The target was an MmcQ-like protein.

Target sequence: MDFLSTQKYILNKHQAKEMFPSGPDMAVYKVCHKMFATLTAEGGVPRVSLKCDPDLALQLREQYPAVRPGFQMNKKHWNTIILDGSVPSAQIQRMIDHSYQLIVDNLPTADRDRLLAAKP

Starting antibody Fv, numbered sequentially along each chain: VH: EVQLVESGGGLVQPGGSLRLSCSASGFNFIIYSMHWVRQVPGKGLVWISFTTSTGTAAAYADSVRGRFIISRDNAKNTLYLEMNNLRGEDTAVYYCARLQNGEFDWGQGTLVTVSS VL: DIQLTQSPDSLAVSLGERATINCKSSQSLQDEILNGEALNWYQQRPGQPPRLLIHWASKRASGVPDRFSGSGFGTDFTLTITSLQAEDVAIYYCQQNLSITVTFGQGTKLEIK

Folding the sequences together gives this model.
């Protein structure tokens, strides 16, 4: 998955918003004010950081050399994926879905109900 | 090799307008935010504006907000700065810049002179 | 916009001695997402584009000699150059990368005494 395809997939998540709370060179994606993804470029290669179940995060890092502990983030709960083509697009999409769902599942009930009611 | 080539600078009267262009090559332009930074000769660096990789969002320094418009054309690997209502304090060398992991890569600059 | 004020505006230091440059921010530069201080230091030698020296307040960029070091927290930051060399004659800038609007300090001119 390339940079634009990854960004498009992230923004297609329901009510996802792009923000820059850590400067203009890192895009942060939030749902209901909670971060579920970041997207940066480094050395010509895009990097996406995603929240992940701690046990699954370790499993994915073992399976894919391009999946690393979250850069400057909580390494237990966050992975960084180097988008060098070695991780299949379907796997990246599942990791985005997983991060988004983890955030939504932990929203206050009122916020989650509002989010679900807003779906077309 | 990263190359950024600014053009469109020149002499303009106060209140006038000018459009700067920056041609990018040697890197994947569409994945980077792009920036304009200016420097009055013999003075310090002043950041002006950036636009996101898609060009859908932008931010501006207070000194130029409402007068300058940043844009980009990803099909042409080109960054633009439209400068309106120019003032004497806008006289500077204008640099196109790519920011990655805290590091700016700079063009050669283009001089804008605002004088009667 | 976040304002950065450097001190001094200029200084002259003898070869082999220590130079200290301070940067004060109008608000905290602590990044709540990326665990660190979003403050960088740049060097601009005469006739050259700026070069990153220090990022995240204290981490040297690739190829930067050990005589350059950065420190600080919150609003107060320091660049220290030990064992000053002739090639260190430059203007030094602090720069914040916390806000969507980037800002630089006004610069500090370093000369050999």
């Amino acid at each position: 998955m390339d940079f634009l395809s990854t960004q498009k997939y992230i923004l297609n998540k329901h009510q996802a918003k792009e923000m820059f709370p850590s400067g203009p060179d890192m895009a942060v994606y939030k749902v209901c004010h909670k971060m579920f993804a970041t997207l940066t470029a480094e050395g010509g290669v895009p990097r996406v950081s995603l929240k992940c179940d701690p046990d699954l995060a370790l499993q994915l890092r073992e399976q894919y050399p391009a999946v690393r502990p979250g850069f400057q983030m909580n390494k237990k709960h966050w992975n960084t994926i180097i988008l060098d083509g070695s991780v299949p697009s379907a796997q990246i999409q599942r990791m985005i879905d997983h991060s988004y769902q983890l955030i939504v599942d932990n929203l206050p009930t009122a916020d989650r109900d509002r989010l679900l009611a807003a779906k077309p | 090799e990263v190359q950024l080539v600014e053009s469109g600078g020149g002499l303009v009267q106060p209140g006038g307008s000018l459009r700067l262009s920056c041609s990018a090559s040697g890197f994947n332009f569409i994945i980077y935010s792009m920036h304009w930074v200016r420097q009055v000769p013999g003075k310090g660096l002043v950041w002006i504006s950036f636009t996101t990789s898609t060009g859908t969002a932008a931010a501006y320094a207070d000194s130029v907000r409402g007068r300058f418009i940043i844009s980009r054309d990803n099909a042409k690997n080109t960054l633009y700065l439209e400068m309106n209502n120019l003032r004497g304090e806008d006289t500077a060398v204008y640099y196109c810049a790519r920011l990655q992991n805290g590091e700016f890569d700079w063009g050669q600059g283009t001089l804008v002179t605002v004088s009667s | 916009d976040i304002q950065l004020t450097q001190s001094p505006d200029s200084l002259a230091v003898s070869l082999g001695e220590r130079a200290t440059i301070n940067c004060k921010s109008s608000q905290s530069l602590q990044d709540e997402i990326l665990n660190g201080e979003a403050l960088n230091w740049y060097q601009q030698r005469p006739g050259q584009p700026p070069r990153l020296l220090i990022h995240w307040a204290s981490k040297r960029a690739s190829g930067v000699p050990d005589r350059f070091s950065g420190s600080g927290f919150g609003t107060d930051f320091t660049l220290t150059i030990t064992s000053l060399q002739a090639e260190d004659v430059a203007i030094y800038y602090c720069q914040q990368n916390l806000s969507i609007t980037v800002t630089f300090g006004q610069g500090t001119k370093l000369e050999i005494k």

All structures and effects on binding were computed rather than measured, and may be mistaken.

The first candidate changed heavy-chain leucine 99 to methionine and glutamine 100 to tyrosine, with light-chain asparagine 35 to histidine and lysine 59 to threonine. It ranked far lower than the starting design, which remained the incumbent. Heavy-chain Leu99 had rested against target Pro24 and Asp25, while heavy-chain Gln100 had hydrogen-bonded to the backbone of target Gly43. Both light-chain residues had only grazed target Gln72. The candidate could not be placed reliably, and no single substitution could be blamed.

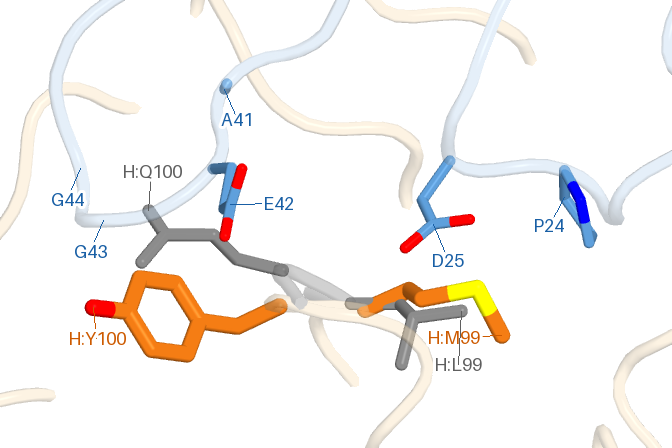
Heavy-chain glutamine 100 to tyrosine and leucine 99 to methionine are shown near target Pro24, Asp25, Glu42 and Gly43, with old side chains gray, new ones orange and target residues blue. The close-ups each come from a single predicted structure, whose polar contacts are dashed; the text goes by what most predictions agree on, which may be fewer bonds.

Changing light-chain asparagine 35 to glycine was predicted to be harmful. The asparagine had made only glancing contact with target Gln72, too little to explain why the modelled complex became uncertain. Glycine may have made the loop too flexible.

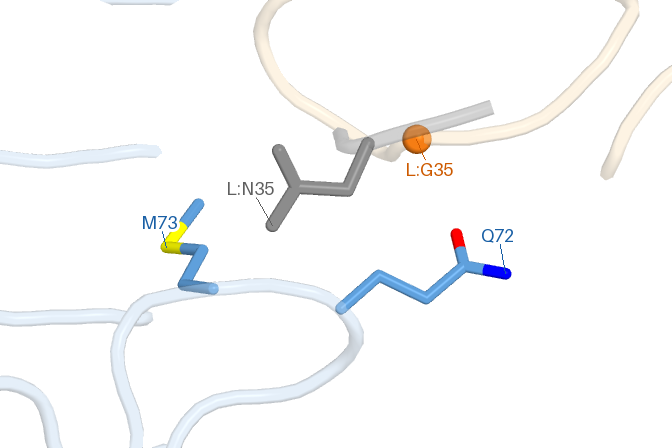
Light-chain asparagine 35 to glycine is shown beside target Gln72 and Met73.

A candidate changing light-chain asparagine 97 to threonine ranked far lower. The asparagine had hydrogen-bonded to target Asp25, and no dependable binding arrangement emerged without it. Threonine is also polar, but its shorter, branched side chain probably could not reach the same partner.

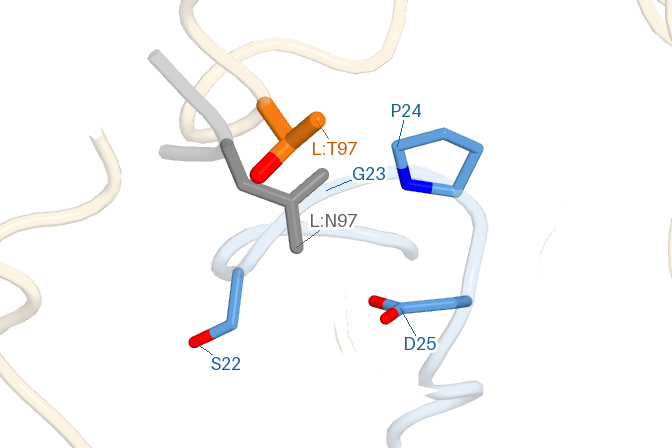
Light-chain asparagine 97 to threonine is shown with target Ser22 through Asp25.

Heavy-chain phenylalanine 50 to threonine was combined with light-chain isoleucine 33 to arginine, tryptophan 56 to tyrosine and leucine 98 to glutamine. The set was predicted to be very harmful. Heavy-chain Phe50 had lain against target Pro24, and light-chain Ile33 against target Pro21, Val28 and Met35. Light-chain Trp56 had hydrogen-bonded to target Gln72, and the backbone of light-chain Leu98 to target Gly23. A charged arginine seemed ill suited to the nonpolar patch, but the new contacts were uncertain and the effects inseparable.

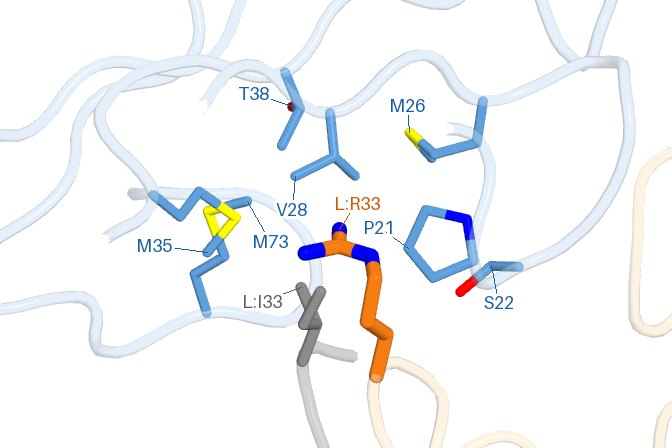
Light-chain isoleucine 33 to arginine is shown near target Pro21, Val28 and Met35.

The next candidate changed heavy-chain phenylalanine 50 to leucine, with light-chain aspartate 31 to threonine, asparagine 97 to serine and serine 99 to leucine. It ranked far lower and gave no trustworthy complex. The original residues had all met the target loop from Ser22 to Asp25, light-chain Asp31 and Asn97 through hydrogen bonds. Losing Asn97 was a plausible cause, though not an isolated one.

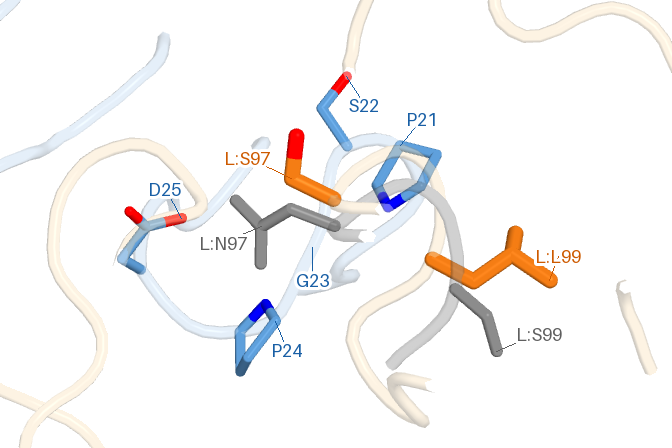
Light-chain asparagine 97 to serine and serine 99 to leucine are overlaid on the incumbent's pose near target Pro21 through Asp25.

On its own, heavy-chain tyrosine 32 to methionine was predicted to be harmful. The tyrosine had leaned on target Ala41 and hydrogen-bonded to the backbone of target Gly44. Methionine offers neither a flat ring nor a hydroxyl, which may explain why the candidate found no clear position on the target.

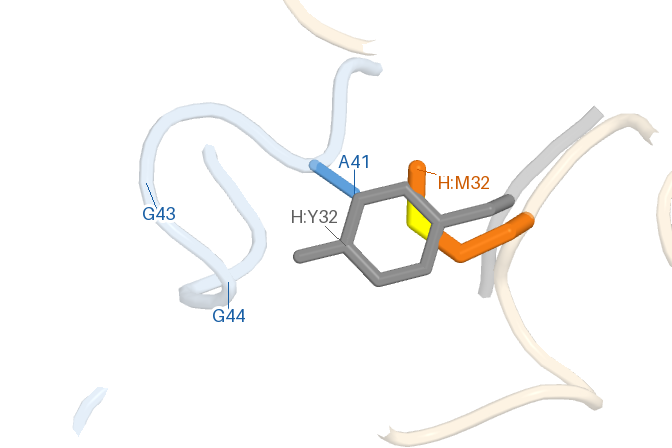
Heavy-chain tyrosine 32 to methionine is shown with target Ala41, Gly43 and Gly44.

Heavy-chain glutamine 100 to glutamate came next, together with light-chain aspartate 31 to serine, isoleucine 33 to leucine and asparagine 97 to threonine. This candidate ranked far lower. The substitutions involved the hydrogen bonds to target Gly43, Ser22 and Asp25 and the packing around target Val28, but their new contacts were unresolved. The threonine had already fared badly alone, so the result said little about its companions.

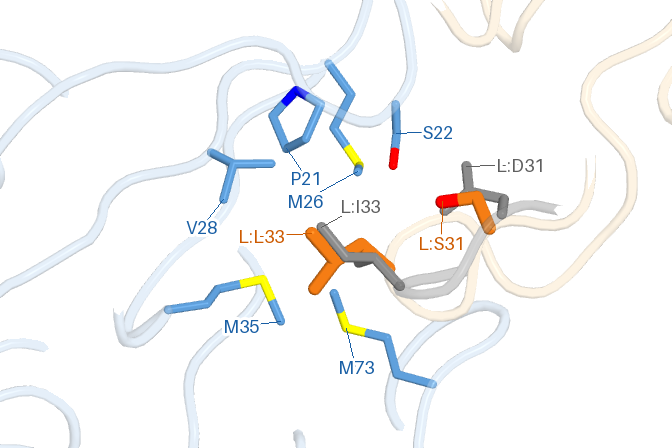
Light-chain isoleucine 33 to leucine and aspartate 31 to serine are overlaid on the incumbent's pose near target Pro21, Ser22, Val28 and Met35.

Shortening light-chain leucine 34 to alanine was predicted to be very harmful. The leucine had nestled against target Met26, Gln72 and Met73, and the candidate could not be positioned with confidence. A lone methyl group probably left this largely nonpolar site underfilled.

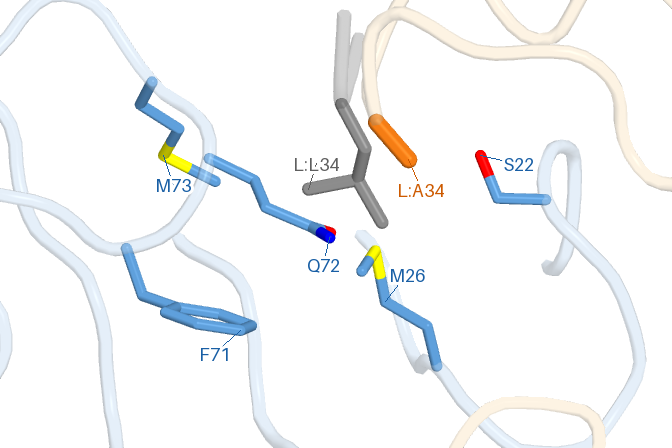
Light-chain leucine 34 to alanine is shown among target Met26, Gln72 and Met73.

With heavy-chain tyrosine 32 changed to arginine, the design ranked far lower. No reliable contacts replaced those with target Ala41 and Gly44. Arginine can donate hydrogen bonds and methionine can pack, yet neither sufficed, suggesting that the site favored a rigid ring bearing a polar tip.

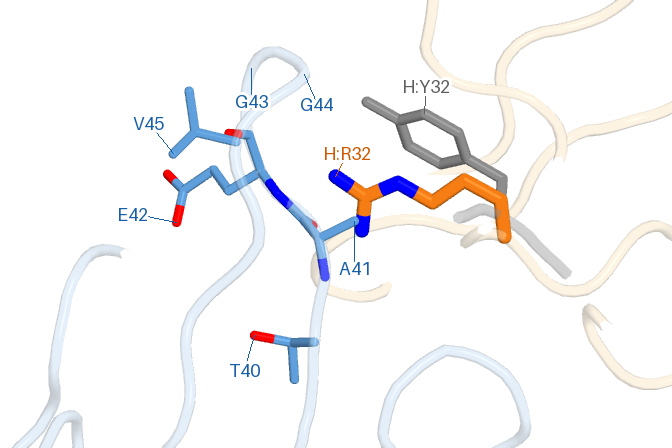
Heavy-chain tyrosine 32 to arginine is overlaid on the incumbent's pose beside target Thr40 through Val45.

Another candidate changed heavy-chain asparagine 28 to threonine, threonine 52 to serine and serine 53 to alanine, with light-chain aspartate 31 to serine. It ranked higher and became the incumbent, carrying all four forward. Heavy-chain Thr28 brushed target Gly44, where asparagine had made no steady contact, and heavy-chain Ala53 kept the packing against target Phe3. Light-chain Ser31 preserved the hydrogen bond to target Ser22.

Heavy-chain Ser52 touched target Phe20 more lightly than threonine had, while heavy-chain Ala57 now settled against that residue. Heavy-chain Ser33 lost its hydrogen bond to the backbone of target Pro24. A better fit around the two target phenylalanines may have outweighed that loss, but the credit belonged to the set.

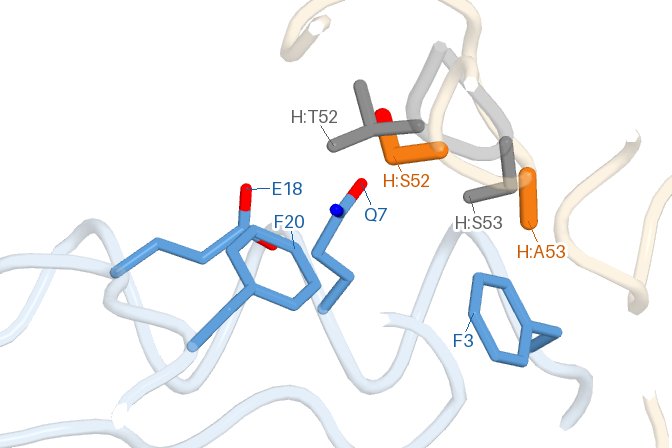
Heavy-chain serine 53 to alanine and threonine 52 to serine are shown with target Phe3, Gln7, Glu18 and Phe20.

Tried alone, heavy-chain glutamine 100 to glutamate was predicted to be helpful and joined the incumbent. Like glutamine, the similarly shaped glutamate lay against target Glu42 and hydrogen-bonded to the backbone of target Gly43, so the contacts did not explain the gain. Its earlier appearance in a poorly ranked set had been no guide to its effect here.

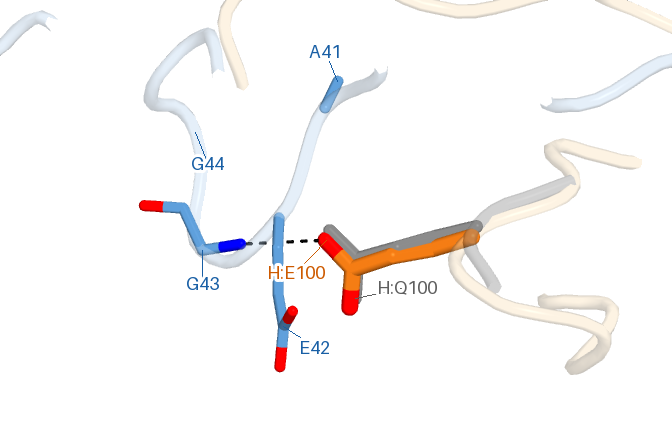
Heavy-chain glutamine 100 to glutamate is shown beside target Ala41 through Gly44.

Heavy-chain threonine 56 to serine was predicted to be harmless, ranking about level with the incumbent, and was not kept. Threonine had scarcely touched target Glu18, whereas serine hydrogen-bonded to it. The new bond may have done little more than replace bonds to water.

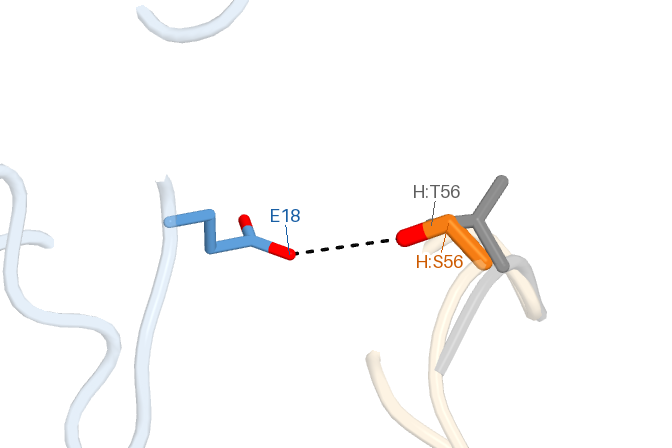
Heavy-chain threonine 56 to serine is shown with target Glu18.

The candidate changing light-chain glycine 36 to lysine ranked lower. Glycine had made no steady contact, and lysine only grazed target Gln72. Nearby, light-chain Leu34 lost its packing against target Met73, and light-chain Asn35 lost the backbone hydrogen bonding it had by then formed with target Gln72. A new backbone bond between light-chain Asn97 and target Gly23 did not compensate. Glycine probably permitted a loop shape that positioned its neighbors.

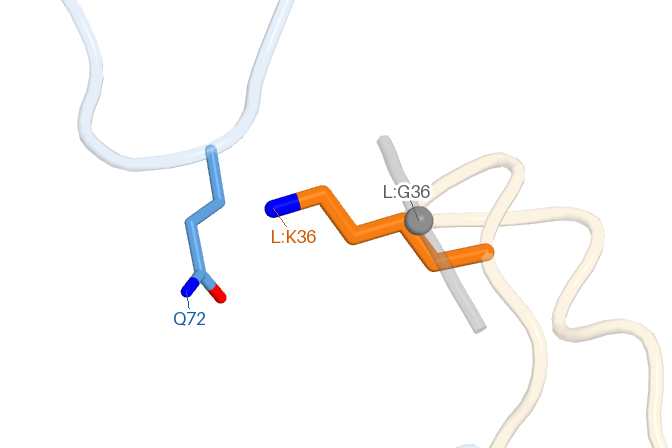
Light-chain glycine 36 to lysine is shown beside target Gln72.

Light-chain asparagine 97 to threonine was then tried on the updated incumbent and was predicted to be harmful. The hydrogen bond to target Asp25 gave way to a backbone bond with target Gly23, and heavy-chain Ser33 regained its bond to target Pro24. These gains apparently could not replace the link between amide and aspartate.

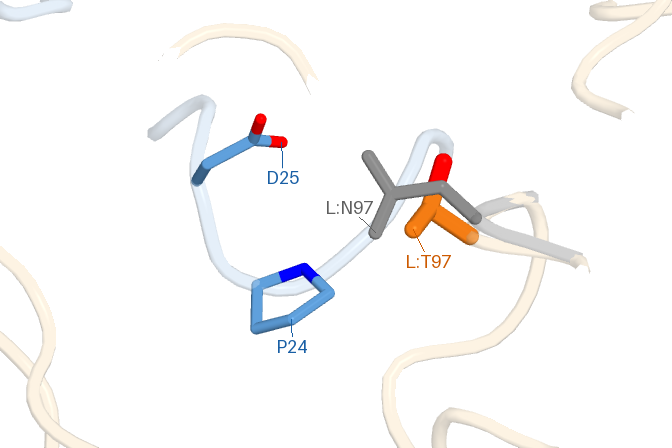
Light-chain asparagine 97 to threonine is shown with target Pro24 and Asp25.

Changing heavy-chain serine 52 to valine produced a candidate that ranked far lower. Valine pressed against target Phe20, which serine had only brushed, but heavy-chain Ala57 lost its packing there. The original threonine had shown the same pattern, suggesting that a branched side chain kept the rest of the loop away. Valine also lacked the hydroxyl that the other two shared.

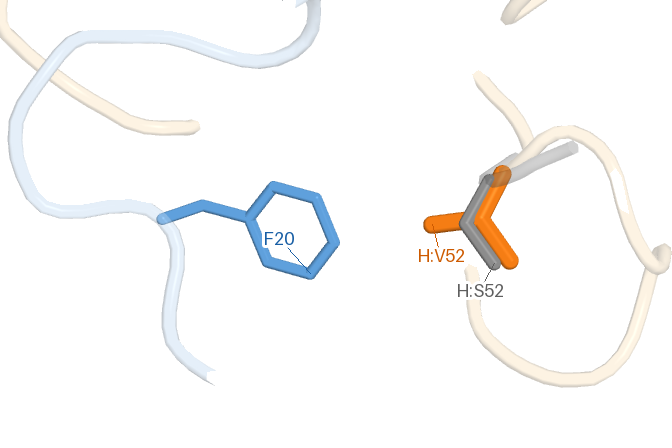
Heavy-chain serine 52 to valine is shown beside target Phe20.

Light-chain leucine 98 to asparagine was predicted to be helpful and was kept. Leucine's backbone hydrogen bond with target Gly23 disappeared, and asparagine only skimmed target Pro21, Ser22 and Gly23. However, light-chain Glu32 gained a salt bridge with target Lys30, and light-chain Ile100 gained a backbone hydrogen bond with target Phe20. The benefit was probably indirect, arising as the neighboring loops adjusted.

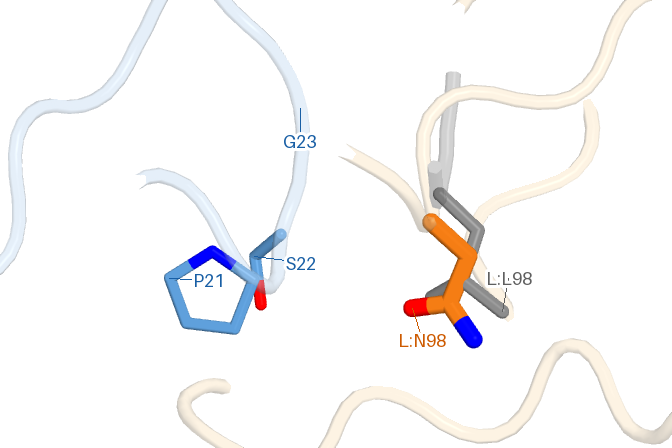
Light-chain leucine 98 to asparagine is shown with target Pro21, Ser22 and Gly23.

That candidate was the best overall, ranking far higher than the start, with a confidently predicted interface. It carried heavy-chain Thr28, Ser52, Ala53 and Glu100, and light-chain Ser31 and Asn98.

Final sequence: VH: EVQLVESGGGLVQPGGSLRLSCSASGFTFIIYSMHWVRQVPGKGLVWISFTSATGTAAAYADSVRGRFIISRDNAKNTLYLEMNNLRGEDTAVYYCARLENGEFDWGQGTLVTVSS VL: DIQLTQSPDSLAVSLGERATINCKSSQSLQSEILNGEALNWYQQRPGQPPRLLIHWASKRASGVPDRFSGSGFGTDFTLTITSLQAEDVAIYYCQQNNSITVTFGQGTKLEIK

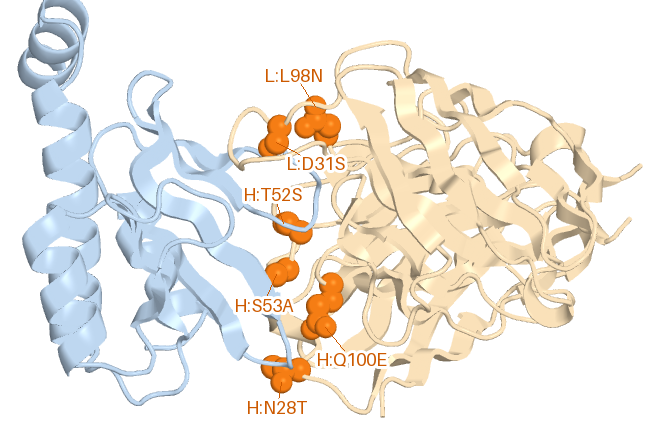
The whole final complex is shown with the target pale blue, the binder pale orange and the side chains that differ from the start as orange spheres.

The predictions favored a binder that surrounded the target loop from Phe20 to Asp25. Heavy-chain His35, Phe50 and Leu99 and light-chain Val102 enclosed target Pro24, while light-chain Ser31 and Asn97 supplied polar partners for target Ser22 and Asp25. Sizable nonpolar side chains at light-chain 33 and 34 covered target Val28 and the nearby methionines, and light-chain Asn35 and Trp56 held target Gln72. Heavy-chain Ile31, aromatic Tyr32 and Glu100 engaged the target stretch from Ala41 to Pro46.

Around these contacts, the predictions preferred small residues at heavy-chain 52 and light-chain 36, and asparagine over leucine at light-chain 98. They disfavored shortening light-chain Leu34, replacing light-chain Asn35 or Asn97, removing the ring of heavy-chain Tyr32, and adding a direct contact at the expense of a neighbor's.